# Changing a minibinder against an archaeal recombinase

The starting design is a helical minibinder of 77 residues that sits against a recombinase from Archaea, whose sequence here may be a single domain. All structures and binding outcomes described below are computed predictions, and none has been measured.

Target sequence: MKLLLHACCASCAVGVLEKLKYHPAKITLFFYNPNIHPKKEFERRLEDVRKIAKLYSVPLIVPEQTESEWHSYIKGFEHEPEKGKRCQLCFELRLKKTADYAKKHGFQAFATTLTISPHKSAEMINKIGKRYQDQLVKYISSDFKKYKGYELSVALSKQLNLYRQNYCGCVYSKKII

Starting design: QKTKKELLEEAAVIMAFSLNGEGNEEEMVKALMEAFKNGDKETIREVLEEGKDLLKEEEENQDHAEELEEIMKLLLQ

Structure prediction before any mutation:
């Protein structure tokens, strides 16, 4: 089964890939996060995703993505609180792009690493993901933070000396620099 | 049309992703794949029934529980 896995960051992806080592799926990582600014922050996070893709011997796709497409999508909700409408729209944009790419390129399923974060609602993320499945491409629900999944991701990130981020990468979420 | 192998792989992926961290999802996936290789229909039924019951514990997984039920019927007919 060919599965496109949206990767929000290296820390998230490494925890998910480690928990899923013995599955039959042919996983491809998909790094689509137009919310991450500035370009230096985006490149820093992408560098570590490339590292874990190589380590786990999985393909990595980095589609074309722009800050302007993200700004257009969240327009009018810039000052919403965390986990509010801005974050919901941001997840929608990323999951819709993942689903569209999966449909065009012969993937059978898509999923996301977003559910490993203790700061994100797995229920909301999975509801959004299900909106974009169809007869060709199935969304696979998950909650990767369960049973110490987040703790595993932190431990592996430290072991691998990965960049540890303290915000989602969105300029409107930046409270700690 | 999906083959029985494709249906089994779909069930295994659903269980691996949607049951992650239940403590035994890795063992369940391995048991399912081995039972299919050996034609052990009783073990296939038992593993898929357990996976379905565990998925039903969460509202967000009800559709996956229904998918496992349908896959089980197709694999065992």
């Amino acid at each position: 089964m060919k599965l496109l896995l949206h990767a929000c960051c290296a820390s998230c992806a490494v925890g998910v890939l480690e928990k899923l080592k013995y599955h039959p799926a042919k996983i491809t990582l998909f790094f689509y996060n137009p919310n991450i600014h500035p370009k230096k922050e985006f490149e820093r996070r992408l560098e570590d995703v490339r590292k874990i893709a190589k380590l786990y011997s999985v393909p990595l796709i980095v589609p074309e993505q722009t800050e302007s497409e993200w700004h257009s999508y969240i327009k009018g909700f810039e000052h919403e609180p965390e986990k509010g409408k801005r974050c919901q729209l941001c997840f929608e944009l990323r999951l819709k792009k993942t689903a569209d790419y999966a449909k065009k390129h012969g993937f059978q399923a898509f999923a996301t690493t977003l559910t490993i974060s203790p700061h994100k609602s797995a229920e909301m993320i999975n509801k959004i993901g299900k909106r974009y499945q169809d007869q060709l491409v199935k969304y696979i629900s998950s909650d990767f933070k369960k049973y110490k999944g987040y703790e595993l991701s932190v431990a592996l990130s430290k072991q691998l000396n990965l960049y540890r981020q303290n915000y989602c990468g969105c300029v409107y979420s930046k409270k700690i620099i | 049309q999906k083959t029985k192998k494709e249906l089994l792989e779909e069930a295994a992926v659903i269980m691996a992703f949607s049951l992650n961290g239940e403590g035994n999802e890795e063992e369940m996936v391995k048991a399912l794949m081995e039972a299919f290789k050996n034609g052990d229909k009783e073990t296939i039924r038992e593993v898929l029934e357990e996976g379905k019951d565990l998925l039903k514990e969460e509202e967000e997984n009800q559709d996956h529980a229904e998918e496992l039920e349908e896959i089980m019927k197709l694999l065992l007919q």

The binder's first helix sets F17 into a hydrophobic patch formed by target L3, L20, A111, I140 and F144. On the same helix, E9, A12 and V13 gather around target P24, while S18 hydrogen-bonds to the backbone of target S141. The second helix rests E26 on target Y22 and M33 on target P24.

Salt bridges join binder E10 and E67 to target K138, binder E58 to target K146, and binder D63 to target K130. Each variant is compared with the parent sequence, meaning the best design so far.

## N61S

N61S is predicted to bind worse than the starting design and is dropped. This loop asparagine only grazes target K130 and S141, and serine keeps no steady contact. Shortening the side chain may remove a marginal but useful interaction.

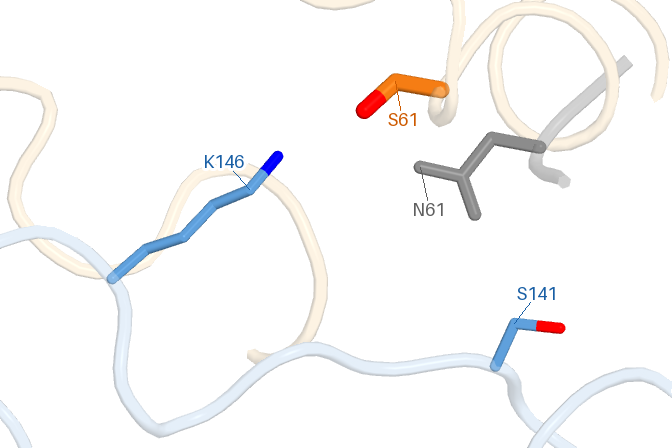
N61S near target S141 and K146, with the old side chain gray, the new one orange and target residues blue. Dashes in these pictures mark polar contacts in a single prediction; the text follows the consensus of the predictions, so the two can differ.

## E9R

With E9R, predicted affinity is lower, so glutamate stays. In the first helix, E9 hydrogen-bonds to the backbone of target M1 and lies against P24. Arginine reverses the charge and adds length, but the variant cannot be placed reliably, leaving the structural cause uncertain.

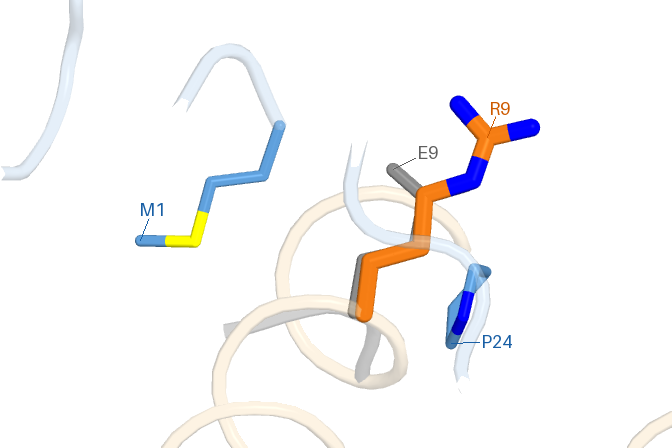
E9R beside target M1 and P24.

## F17M

F17M is also predicted to bind worse and is set aside. Phenylalanine spans the target's hydrophobic patch, whereas the methionine variant has no dependable modelled position. A flexible, unbranched side chain may fit this patch less well than a rigid ring.

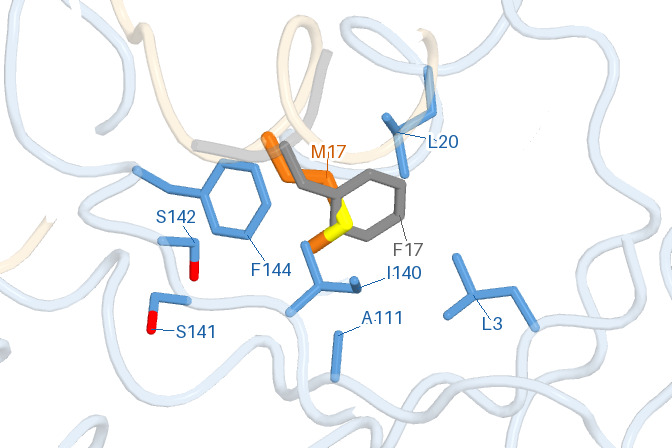
F17M among target residues including L3, L20, A111, I140 and F144.

## F17L/E67D

Together, F17L and E67D leave predicted affinity about the same, and the pair is not adopted. Leucine retains target L20, I140 and F144 but no longer reaches L3 or A111. In the fourth helix, the shorter D67 preserves the salt bridge to target K138. New contacts elsewhere, including binder V13 against target I140, may offset the losses, though the effects of the two changes cannot be separated.

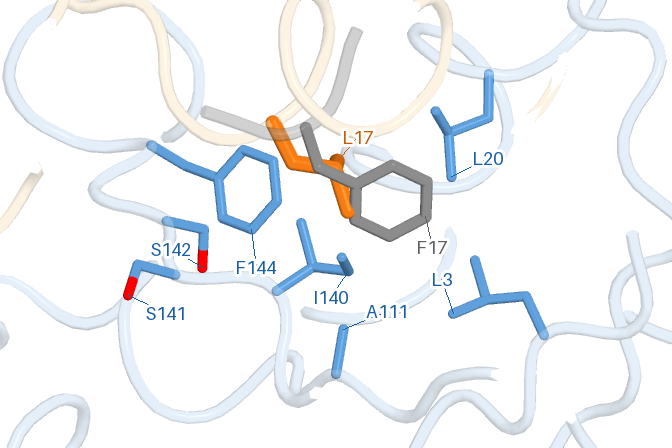
F17L among target residues including L3, L20, A111, I140 and F144.

## N20W

N20W is predicted to bind about as well as the parent sequence, which stays in place. The loop asparagine touches target K19 and F144. Tryptophan keeps both, adds V16 and G149, and hydrogen-bonds to the F144 backbone. The contacts do not explain why this broader footprint brings no gain.

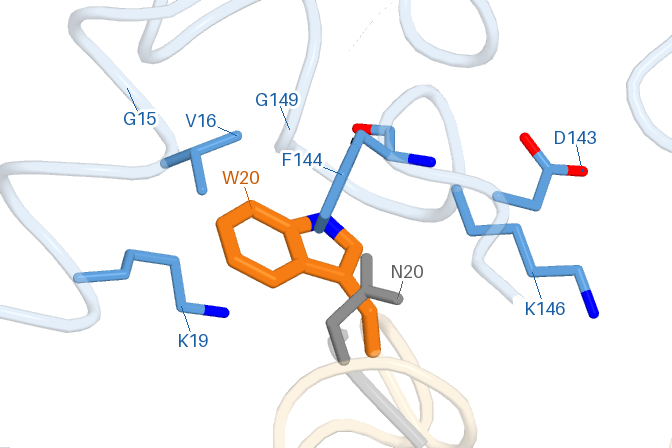
N20W with nearby target residues, including V16, K19, F144 and G149.

## E26I

Predicted affinity is higher with E26I, and this variant becomes the parent sequence. Both side chains lean from the second helix onto target Y22. Isoleucine probably suits the aromatic ring better because it offers a nonpolar surface with no charge to draw out of water. The gain comes even though binder E9 loses its hydrogen bond to target M1, while binder N20 shifts from target F144 to D143.

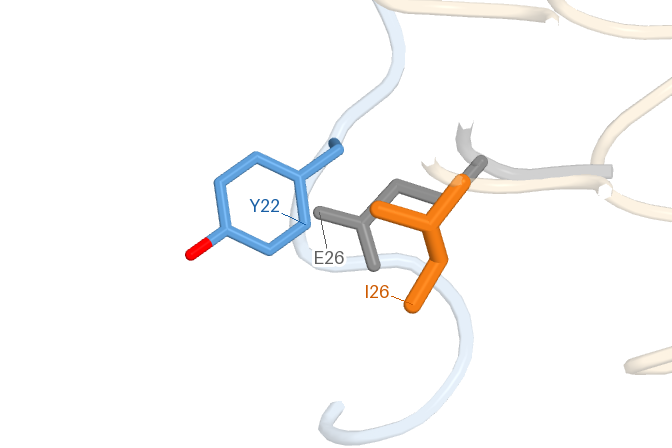
E26I beside target Y22.

## E22S

E22S is predicted to bind worse than the new parent sequence and is discarded. From a binder loop, glutamate lies against target Y147 and hydrogen-bonds to it. Serine scarcely meets that tyrosine, which suggests it is too short to keep the bond.

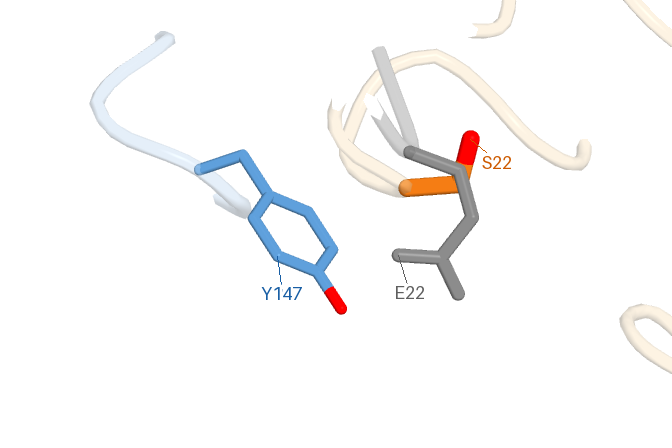
E22S beside target Y147.

## K30L

For K30L, predicted affinity is far lower, and lysine is retained. K30 lies on target Y22, one helical turn from binder I26, and the leucine variant yields no trustworthy arrangement of the complex. Lysine may be useful because its long stem can touch the ring while its charged tip stays in water. A hydrophobic change that helps at one position need not help at its neighbor.

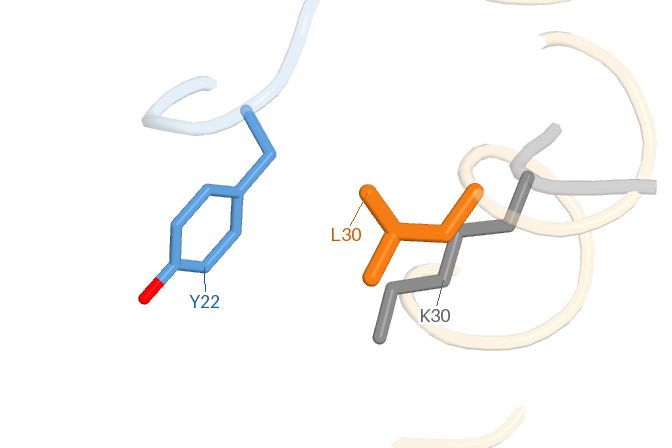
K30L beside target Y22.

## V29M

The V29M variant is predicted to bind worse and is not kept. Valine in the second helix only brushes target Y22, while methionine reaches target H23. Meanwhile binder V13 loses contact with target P24, so the longer side chain may disturb the seating of the first helix, even though binder E9 regains its hydrogen bond.

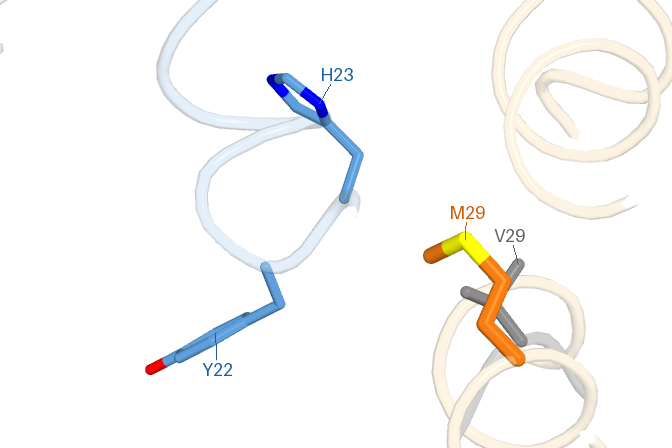
V29M next to target Y22 and H23.

## N20Q

N20Q lowers predicted affinity, so asparagine remains. In this parent sequence, N20 hydrogen-bonds through its backbone to target K19, bonds to the backbone of target D143, and touches D143 and K146. Glutamine contacts only K146, with a hydrogen bond. Its extra methylene apparently puts the amide out of register with D143.

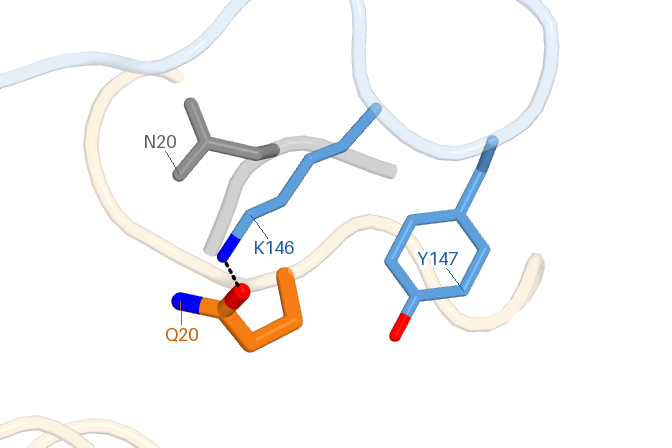
N20Q near target K146 and Y147, with the old binder laid onto the new pose.

## V13I/I26G

The combination V13I/I26G is predicted to bind far worse, and neither change is kept. I13 still meets target M1 and A25 but loses P24, and G26 has almost no contact with target Y22. Glycine removes the nonpolar side chain and also tends to destabilize helices. Either change, or both, could account for the drop.

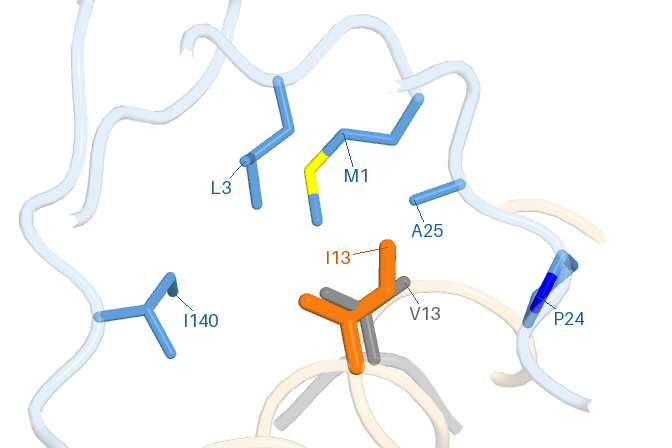
V13I among target M1, L3, P24, A25 and I140.

## G21K

Predicted affinity falls with G21K, leaving the parent sequence as it is. The loop glycine skims target K19 and Y147, and lysine only skims Y147. Such faint contacts explain little, though the loop may depend on glycine's backbone freedom.

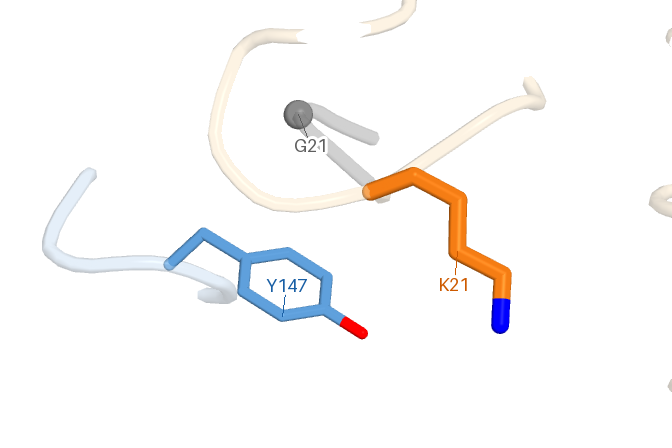
G21K near target Y147, with the old binder laid onto the new pose.

## E58D

E58D is predicted to bind worse and is dropped. The loop glutamate forms a salt bridge with target K146, whereas aspartate makes no lasting contact with the target. The charge is the same, so the likely cause is the shorter reach.

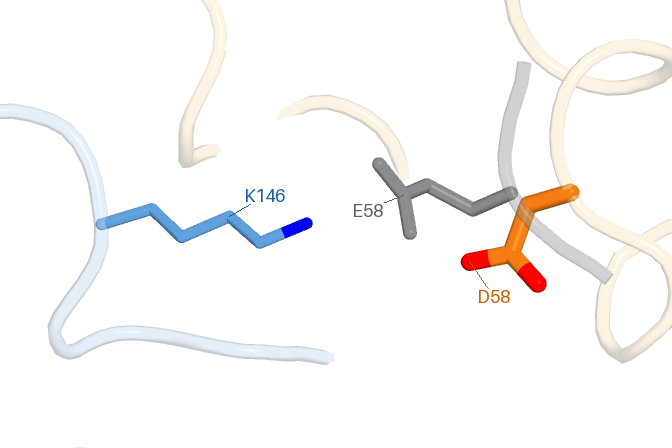
E58D beside target K146.

## N61F/E67D

With N61F/E67D, predicted affinity is far higher, and both changes join I26 in the parent sequence. Where asparagine hardly meets target S141, phenylalanine lies across S141 and S142. D67 holds the salt bridge to target K138, although binder E10 loses its own, and binder E9 recovers its hydrogen bond to target M1.

The ring covering this target loop is a plausible source of the gain, and would fit the poorer prediction for the small S61. However, neither change is tested alone, so the credit belongs to the pair.

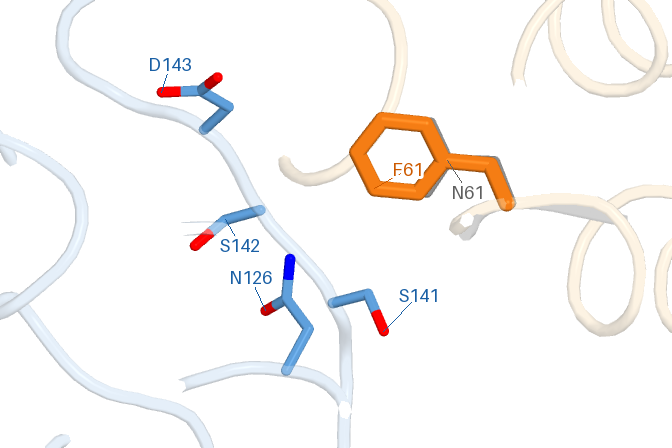
N61F among target N126, S141, S142 and D143.

## E10D/N20Y

E10D/N20Y is predicted to bind far worse and is not carried forward. In the first helix, D10 keeps contact with target M1 but loses K138. Y20 reaches target K19, F144 and G149, while binder A12 and V13 move from target P24 to H23. That shift may cost more than the tyrosine adds, but it cannot be assigned to either change alone.

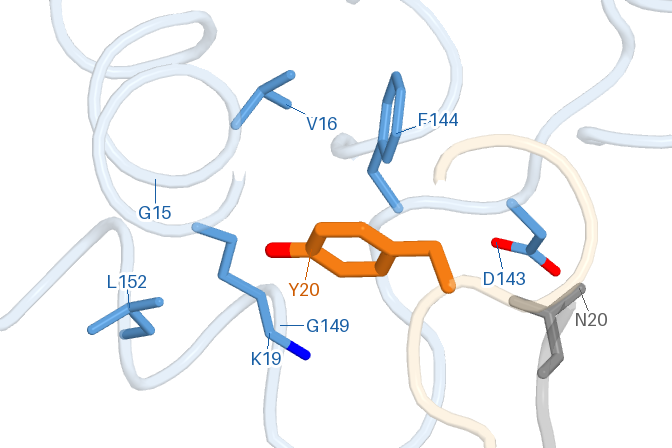
N20Y near target residues including K19, F144 and G149, with the old binder laid onto the new pose.

## The final design

The best design carries E26I/N61F/E67D. It is predicted to bind far better than the starting design, and its interface is modelled with confidence.

Final sequence: QKTKKELLEEAAVIMAFSLNGEGNEIEMVKALMEAFKNGDKETIREVLEEGKDLLKEEEEFQDHAEDLEEIMKLLLQ

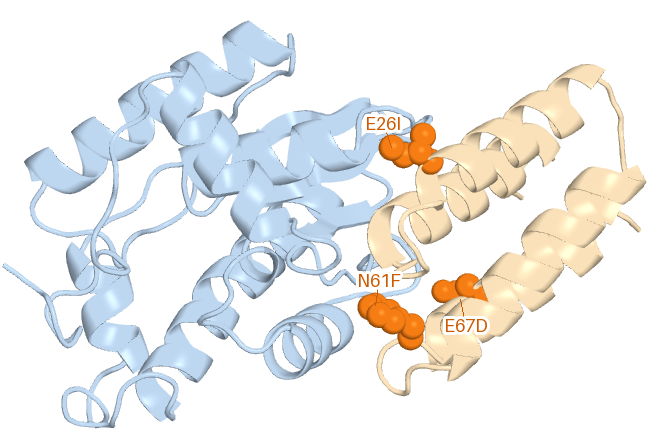
The whole final complex, with the target pale blue, the binder pale orange and side chains that differ from the start as orange spheres.

## What this target wants from a binder

The predictions favor a substantial hydrophobic side chain at binder position 17, facing target L20, I140 and F144. Phenylalanine serves, leucine is tolerated alongside E67D, and methionine fares worse. Binder E9, A12, V13 and M33 surround target P24, and several poorer variants lose the V13 contact there. At target Y22, the preferred set is nonpolar I26, compact V29 and long, charged K30.

Along target S141 and S142, the favored design combines the aromatic F61 with hydrogen bonds from binder S18 and H64 to the S141 backbone. Acidic binder residues at 58, 63 and 67 pair with target K146, K130 and K138, respectively. Position 58 appears to need the length of glutamate, while either acid makes the bridge at 67.

The predictions argue against reversing the charge at binder position 9, placing leucine at 30 or methionine at 29, and shortening the side chains at 22, 58 or 61. They also favor leaving binder N20 and G21 alone, since no variant with a larger residue there raises predicted affinity, even when it touches more of the target.